A nanobody against a Pseudoalteromonas STAS domain-containing protein

The starting design was a nanobody (VHH) with this sequence: EVQLVESGGGLVQAGGSLRLSCVASGIIISKRPMAWYRQPPGNERDWVATIFKDETNYADSVKGRFTVSRDNAKNTLYLQMNSLEPEDTATYYCWDQRSKIWGQGTLVTVSS

Its target was a STAS domain-containing protein from Pseudoalteromonas: MEIVDLNFQFDKNNNRIVFNAECRLSSISQQKAVHSLLQYLSREHVSMFTLDMSVIEILDLSAELFIYQIVKLLKKNKDKCLIIRTNDQSYQQRKLIKNILKIDQNIQLEFV

The predicted pose of the binder on its target:
């Protein structure tokens, strides 16, 4: 298995995704990890997971789209539970949350 | 008609404990994601805990102090709150993800 320095971490035991402060996901190795994780999260038995974006300071379009793709999984299964951990003092994160809420208004938000 | 009725709030000293109840009608709480939220005075509602099937998840601010559970025979959701702090002062709501219905809330006041 190739060792890749990913700009996010996935804790499979807790189904928790933690984004790095600088979260750029456009590279091929980052996108390969993104694709694999989206396939895993889409499985019917994966019902509860957390997206921790609370430390994000910089994100590219690929990272933003990845977040939206995760949120869109909820449209296919009303019993999937997504908790998003966010910093309400961050203007960038507040704008991202506004866009997330346009996709699904019932996202569970944890404010830090 | 879906109805969620919270109770068990009150005044408690810091370090104390309370158990909140949410009695549900019109739904079967064991078959869908259920959550507790809280709204501190003058602030937005903030996620506290979610339960679905045998899985639970907690906001970091309450992890280790609060426990969400349910009694399926009574169709009742519980939030056991231990080691209460003044920052836990809020109106607590239960929420049903599928119907998007909120309860009326129960006020918890933690004095120092």
């Amino acid at each position: 298995m190739e060792i890749v320095d990913l700009n996010f971490q996935f804790d499979k035991n807790n189904n928790r995704i933690v984004f790095n402060a600088e979260c750029r996901l456009s590279s091929i190795s980052q996108q390969k990890a993104v694709h694999s994780l989206l396939q895993y999260l889409s499985r019917e038995h994966v019902s509860m997971f957390t997206l921790d974006m609370s430390v994000i300071e910089i994100l590219d379009l690929s990272a933003e789209l990845f977040i939206y793709q995760i949120v869109k999984l909820l449209k296919k299964n009303k019993d999937k539970c997504l908790i998003i951990r966010t910093n309400d003092q961050s203007y960038q994160q507040r704008k991202l949350i506004k866009n997330i809420l346009k996709i699904d208004q019932n996202i569970q938000l944890e404010f830090v | 008609e879906v109805q969620l009725v919270e109770s068990g709030g009150g005044l408690v000293q810091a370090g104390g404990s309370l158990r909140l109840s949410c009695v549900a009608s019109g739904i079967i709480i064991s078959k869908r994601p259920m959550a507790w939220y809280r709204q501190p005075p003058g602030n937005e509602r903030d996620w506290v805990a979610t339960i679905f099937k045998d899985e639970t998840n907690y906001a970091d601010s309450v992890k280790g102090r609060f426990t969400v559970s349910r009694d399926n025979a009574k169709n009742t959701l519980y939030l056991q709150m231990n080691s209460l702090e003044p920052e836990d002062t809020a109106t607590y709501y239960c929420w049903d993800q599928r119907s998007k219905i909120w309860g009326q809330g129960t006020l918890v006041t933690v004095s120092s």

All structures and binding effects here, however plausible, were computed rather than measured. Numbering runs sequentially along each chain, not by an antibody scheme.

The binder's framework lay on the target's strands: W47 packed against target I83, Q108 and E110, and D60 formed a salt bridge with target R85. In CDR2, F52 covered target S47, D79 and C81. In CDR3, W95 rested on target N106 and Q108, and R98 paired with target D79. Binder W47, T50 and Q97 all hydrogen-bonded to target Q108.

K31W with I51V rendered the binder far less potent in predicted binding. K31 in CDR1 had only grazed target D79, and I51 in CDR2 target M48. The variant could not be placed reliably, which such faint contacts did not explain.

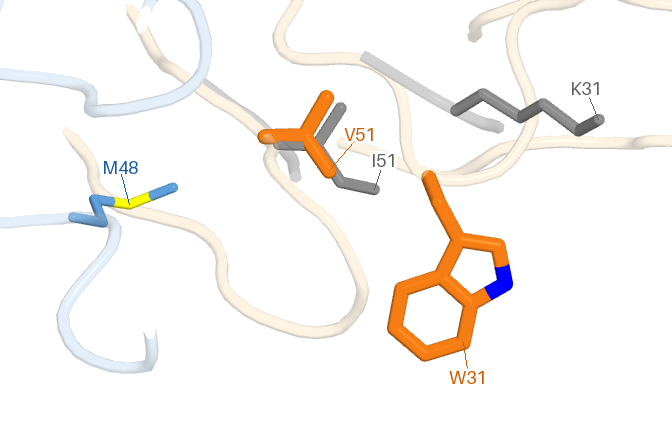
K31W and I51V overlaid on the earlier pose near target M48, with old side chains gray, new ones orange and target residues blue. These views use one predicted model apiece and draw its polar contacts as dashes; some don't hold up in repeat predictions, and the text doesn't count them.

I read R32H with E55D as a predicted gain for binding. In CDR1, H32 gave up a marginal contact with target D79. In CDR2, D55 kept the packing on target M48 and added a hydrogen bond to target S47, perhaps because the shorter acid sat better against that hydroxyl. Binder F52 also gained target K80, while P33, T50 and Q97 lost some contact. Neither change could be credited alone, and both were carried forward as the working design.

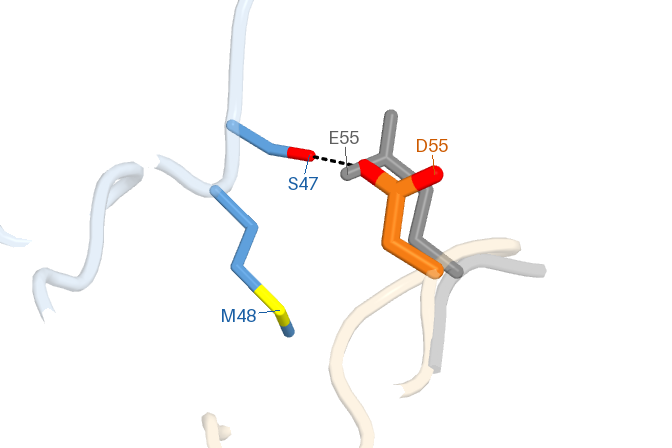
E55D beside target S47 and M48.

The Q97V and R98P variant was predicted to associate less readily than the working design. In CDR3, Q97 had hydrogen-bonded to target Q108 and the K80 backbone; valine, with no polar group, merely packed on Q108. Proline traded a light touch on target K78 for one on N106, and binder W95 left target Q108. Lost hydrogen bonds or a stiffer loop could have been responsible.

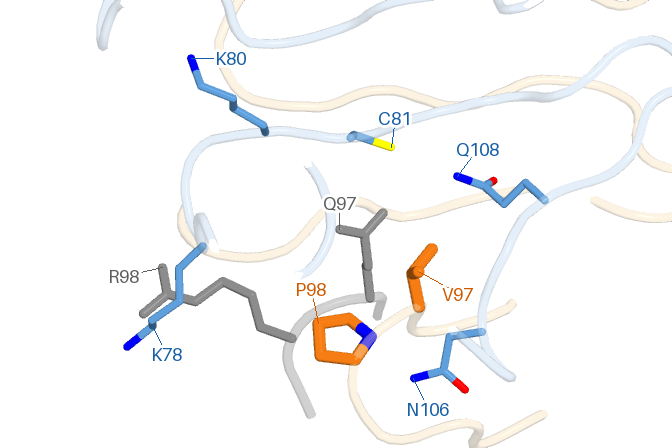
Q97V and R98P with target K78, K80, C81, N106 and Q108.

Computed against the working design, R98S came out strongly negative for binding. R98 had only brushed target K78 in that design, yet serine left no dependable pose. That contact was too slight to explain the loss.

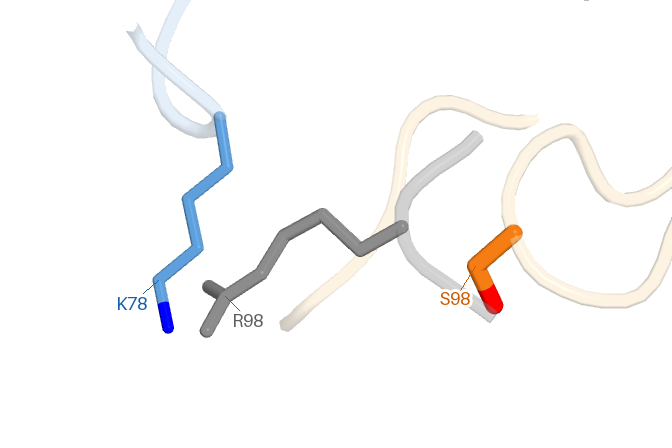
R98S beside target K78.

After Q97N, the predicted affinity was far lower. Asparagine kept the amide but lost the hydrogen bonds to target K80 and Q108, only skimming target N106 and Q108. Being one carbon shorter, it probably could not reach. A new salt bridge from binder D60 to target R16 did not compensate.

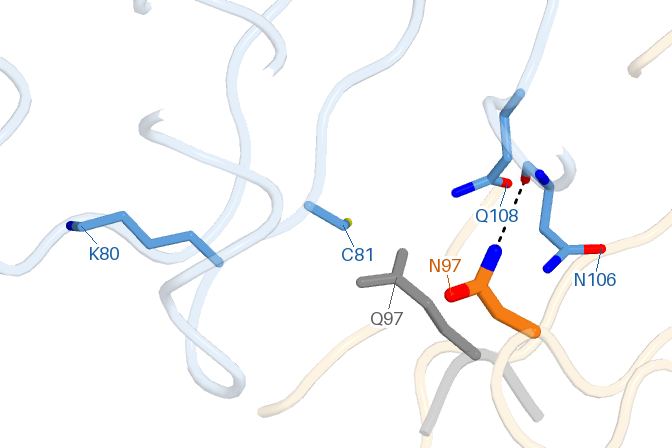
Q97N with target K80, C81, N106 and Q108.

If I51L and N57T were made, binding would be expected to suffer badly. In CDR2, I51 had lightly touched target M48, and N57 had hydrogen-bonded to target T50. No clear pose emerged. A short, branched threonine may have suited the target's strand poorly, though this pair could not separate the changes.

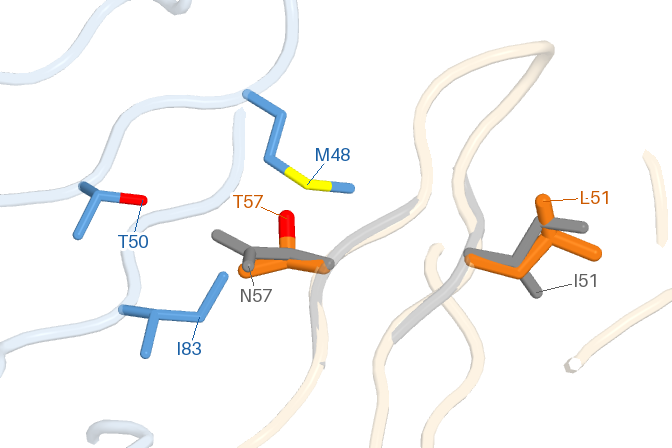
I51L and N57T overlaid on the earlier pose, with target M48, T50 and I83.

M34I with D55N made the modelled binder much less potent. M34 in CDR1 had no stable target contact, whereas D55 had engaged target S47 and M48. With the variant's placement uncertain, I could not distinguish the loss of charge from a disturbance of the nanobody's own packing.

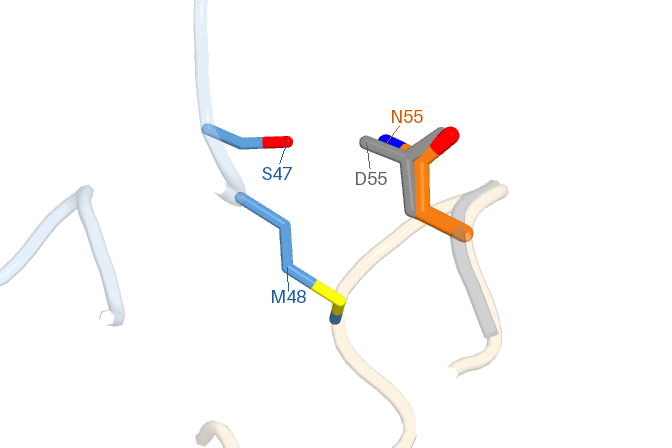
D55N overlaid on the earlier pose, with target S47 and M48.

As I saw it, T50D with F52W was a large predicted loss. Binder T50 had packed on target M48 and hydrogen-bonded to Q108, while F52 had lain against target S47, D79, K80 and C81. The variant found no convincing pose. Burying a charge beside methionine or crowding the target's loops with a larger ring could each have been costly.

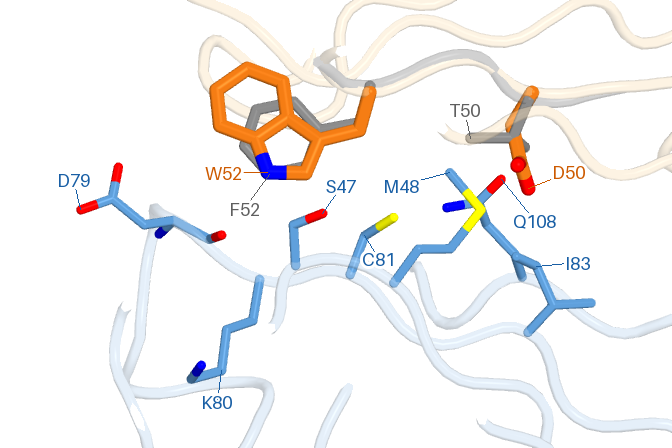
T50D and F52W overlaid on the earlier pose, with target S47, M48, D79, K80, C81, I83 and Q108.

With F52L and Y58P, the binder was predicted to associate far less readily, and its position was unresolved. Leucine removed the flat ring that had covered the target's loops. Y58 had scarcely met target E110, but proline there may have distorted the CDR2 backbone.

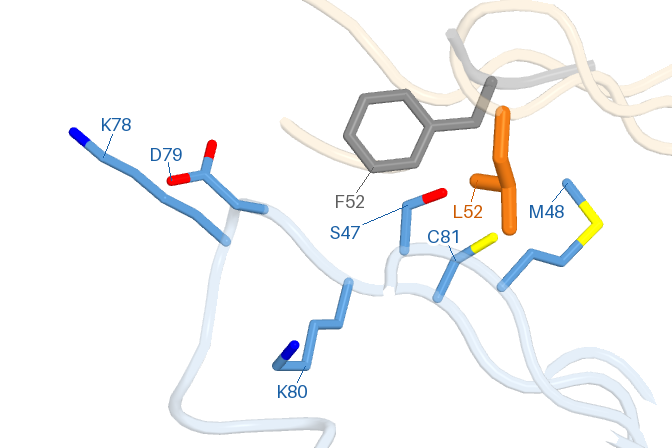
F52L overlaid on the earlier pose, with target S47, M48, K78, D79, K80 and C81.

For T50K with D55W, the computed outcome was strongly negative. Both original residues had packed on target M48, with binder T50 hydrogen-bonding to target Q108 and D55 to target S47. No trustworthy pose remained, possibly because the larger side chains did not fit around M48.

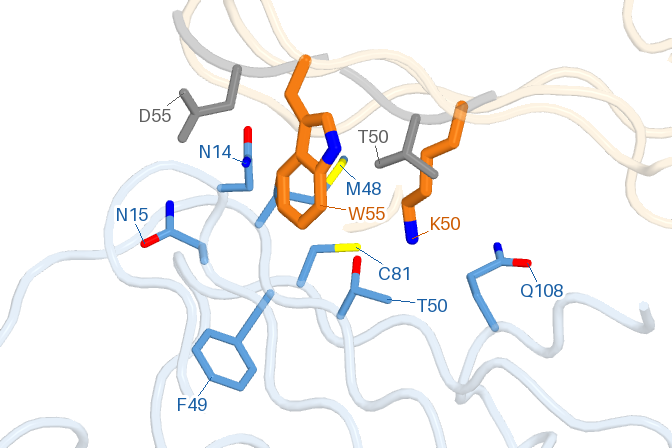
T50K and D55W with target N14, N15, M48, F49, T50, C81 and Q108.

After I51L alone, the predicted affinity was about the same. Leucine grazed target M48 just as isoleucine had, and the working design kept I51. This suggested that the earlier loss with I51L and N57T came from the threonine or from the combination.

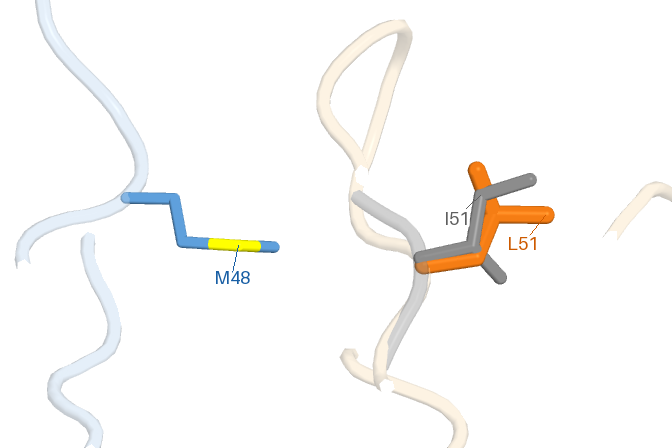
I51L beside target M48.

Were K53Y made, binding would be severely compromised, according to the prediction. K53 in CDR2 had packed against target S47, and the tyrosine variant had no settled pose. A rigid ring may have fitted worse than flexible lysine, or the positive charge may have mattered near target E44 and D79.

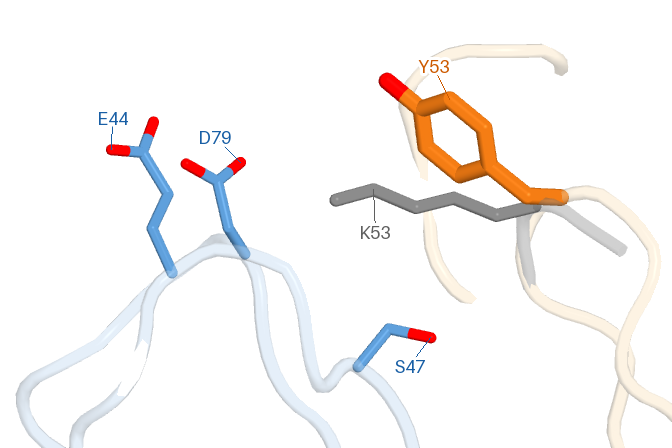
K53Y overlaid on the earlier pose, with target E44, S47 and D79.

F52E with R98Q left the binder far less potent in the model, with no reliable placement. Glutamate put an acid where the ring had packed on target D79 and its neighbours, and glutamine removed a positive charge near target K78. Repulsion from D79 was plausible, but either change could have contributed.

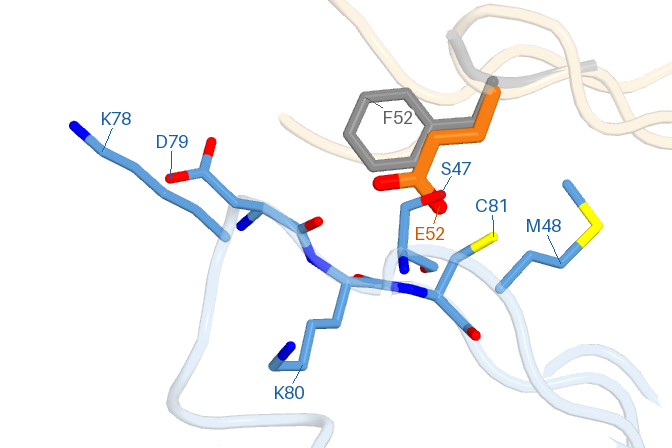
F52E overlaid on the earlier pose, with target S47, M48, K78, D79, K80 and C81.

I took N57R to be a gain in predicted binding. This CDR2 position gave up its hydrogen bond to target T50, instead bonding to the backbones of target N14 and M48 and packing on M48 and I83. Binder R98 also settled against target K78. Arginine probably suited the site because its long stem could lie on hydrophobic side chains while its tip reached backbone carbonyls. N57R joined the working design.

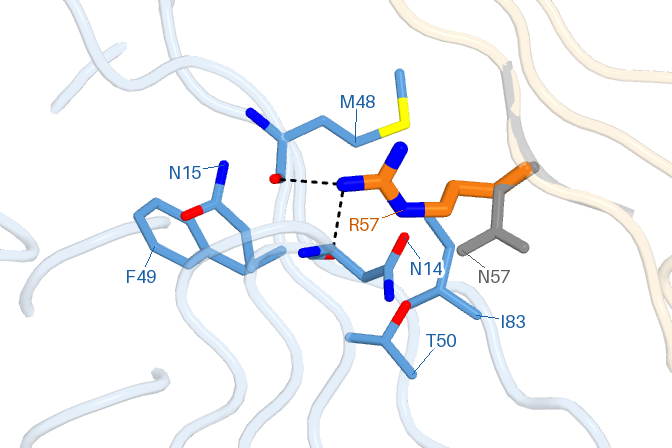
N57R with target N14, N15, M48, F49, T50 and I83.

The K100R variant was predicted to associate about as readily as the new working design. Either long, basic side chain packed from CDR3 onto target N106, and added packing of binder T50 on target Q108 brought no evident benefit. K100 stayed.

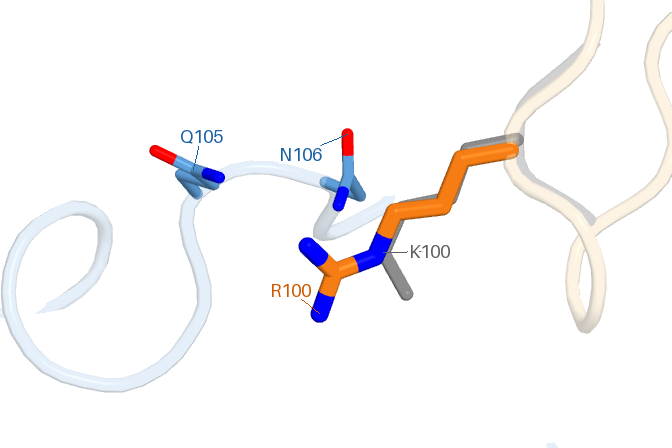
K100R beside target Q105 and N106.

Computed against the working design, F52Y with W95F was strongly negative for binding. Y52 kept target S47 and D79, exchanged K80 for M48 and hydrogen-bonded to the D79 backbone, while binder R57 gained a bond to target T50. In CDR3, however, F95 lost tryptophan's packing on target N106 and Q108. That loss may have outweighed the new bonds, although neither change was tested alone.

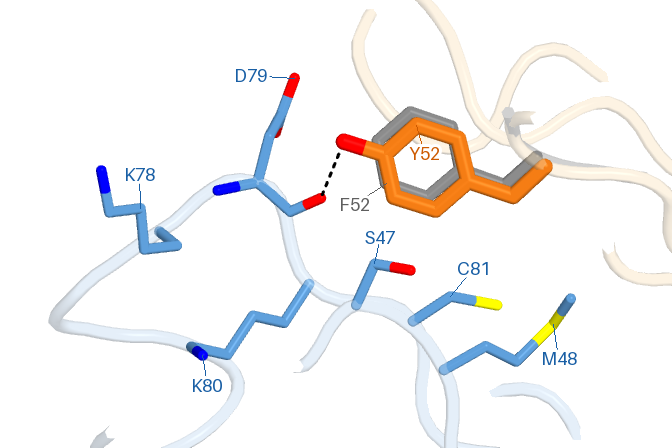
F52Y with target S47, M48, K78, D79, K80 and C81.

The best design carried R32H, E55D and N57R. It had a confidently modelled interface and was predicted to bind far better than the start. Its sequence was: EVQLVESGGGLVQAGGSLRLSCVASGIIISKHPMAWYRQPPGNERDWVATIFKDDTRYADSVKGRFTVSRDNAKNTLYLQMNSLEPEDTATYYCWDQRSKIWGQGTLVTVSS

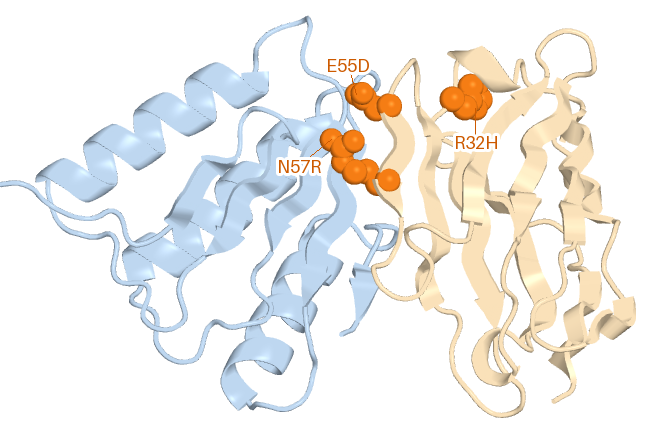
The final complex, with the target pale blue, the binder pale orange and side chains that differ from the start as orange spheres.

Against this target, the predictions favored a CDR2 fitted closely around target S47 and M48: a small polar T50, a phenyl ring at 52, lysine at 53, aspartate at 55 (introduced with H32) and a long, hydrogen-donating arginine at 57. In CDR3 they favored a glutamine at 97 long enough to reach target Q108, a broad tryptophan at 95 over target N106 and Q108, and arginine at 98, which paired with target D79 in the final model. Framework W47 and D60 supplied aromatic packing and a salt bridge but were never varied. Conservative swaps at binder positions 51 and 100 were tolerated. The predictions disfavored shortening 97 or 98 and placing tyrosine at 53 and, on the weaker evidence of paired changes, putting a charge at 50, replacing F52 or D55, or shrinking W95.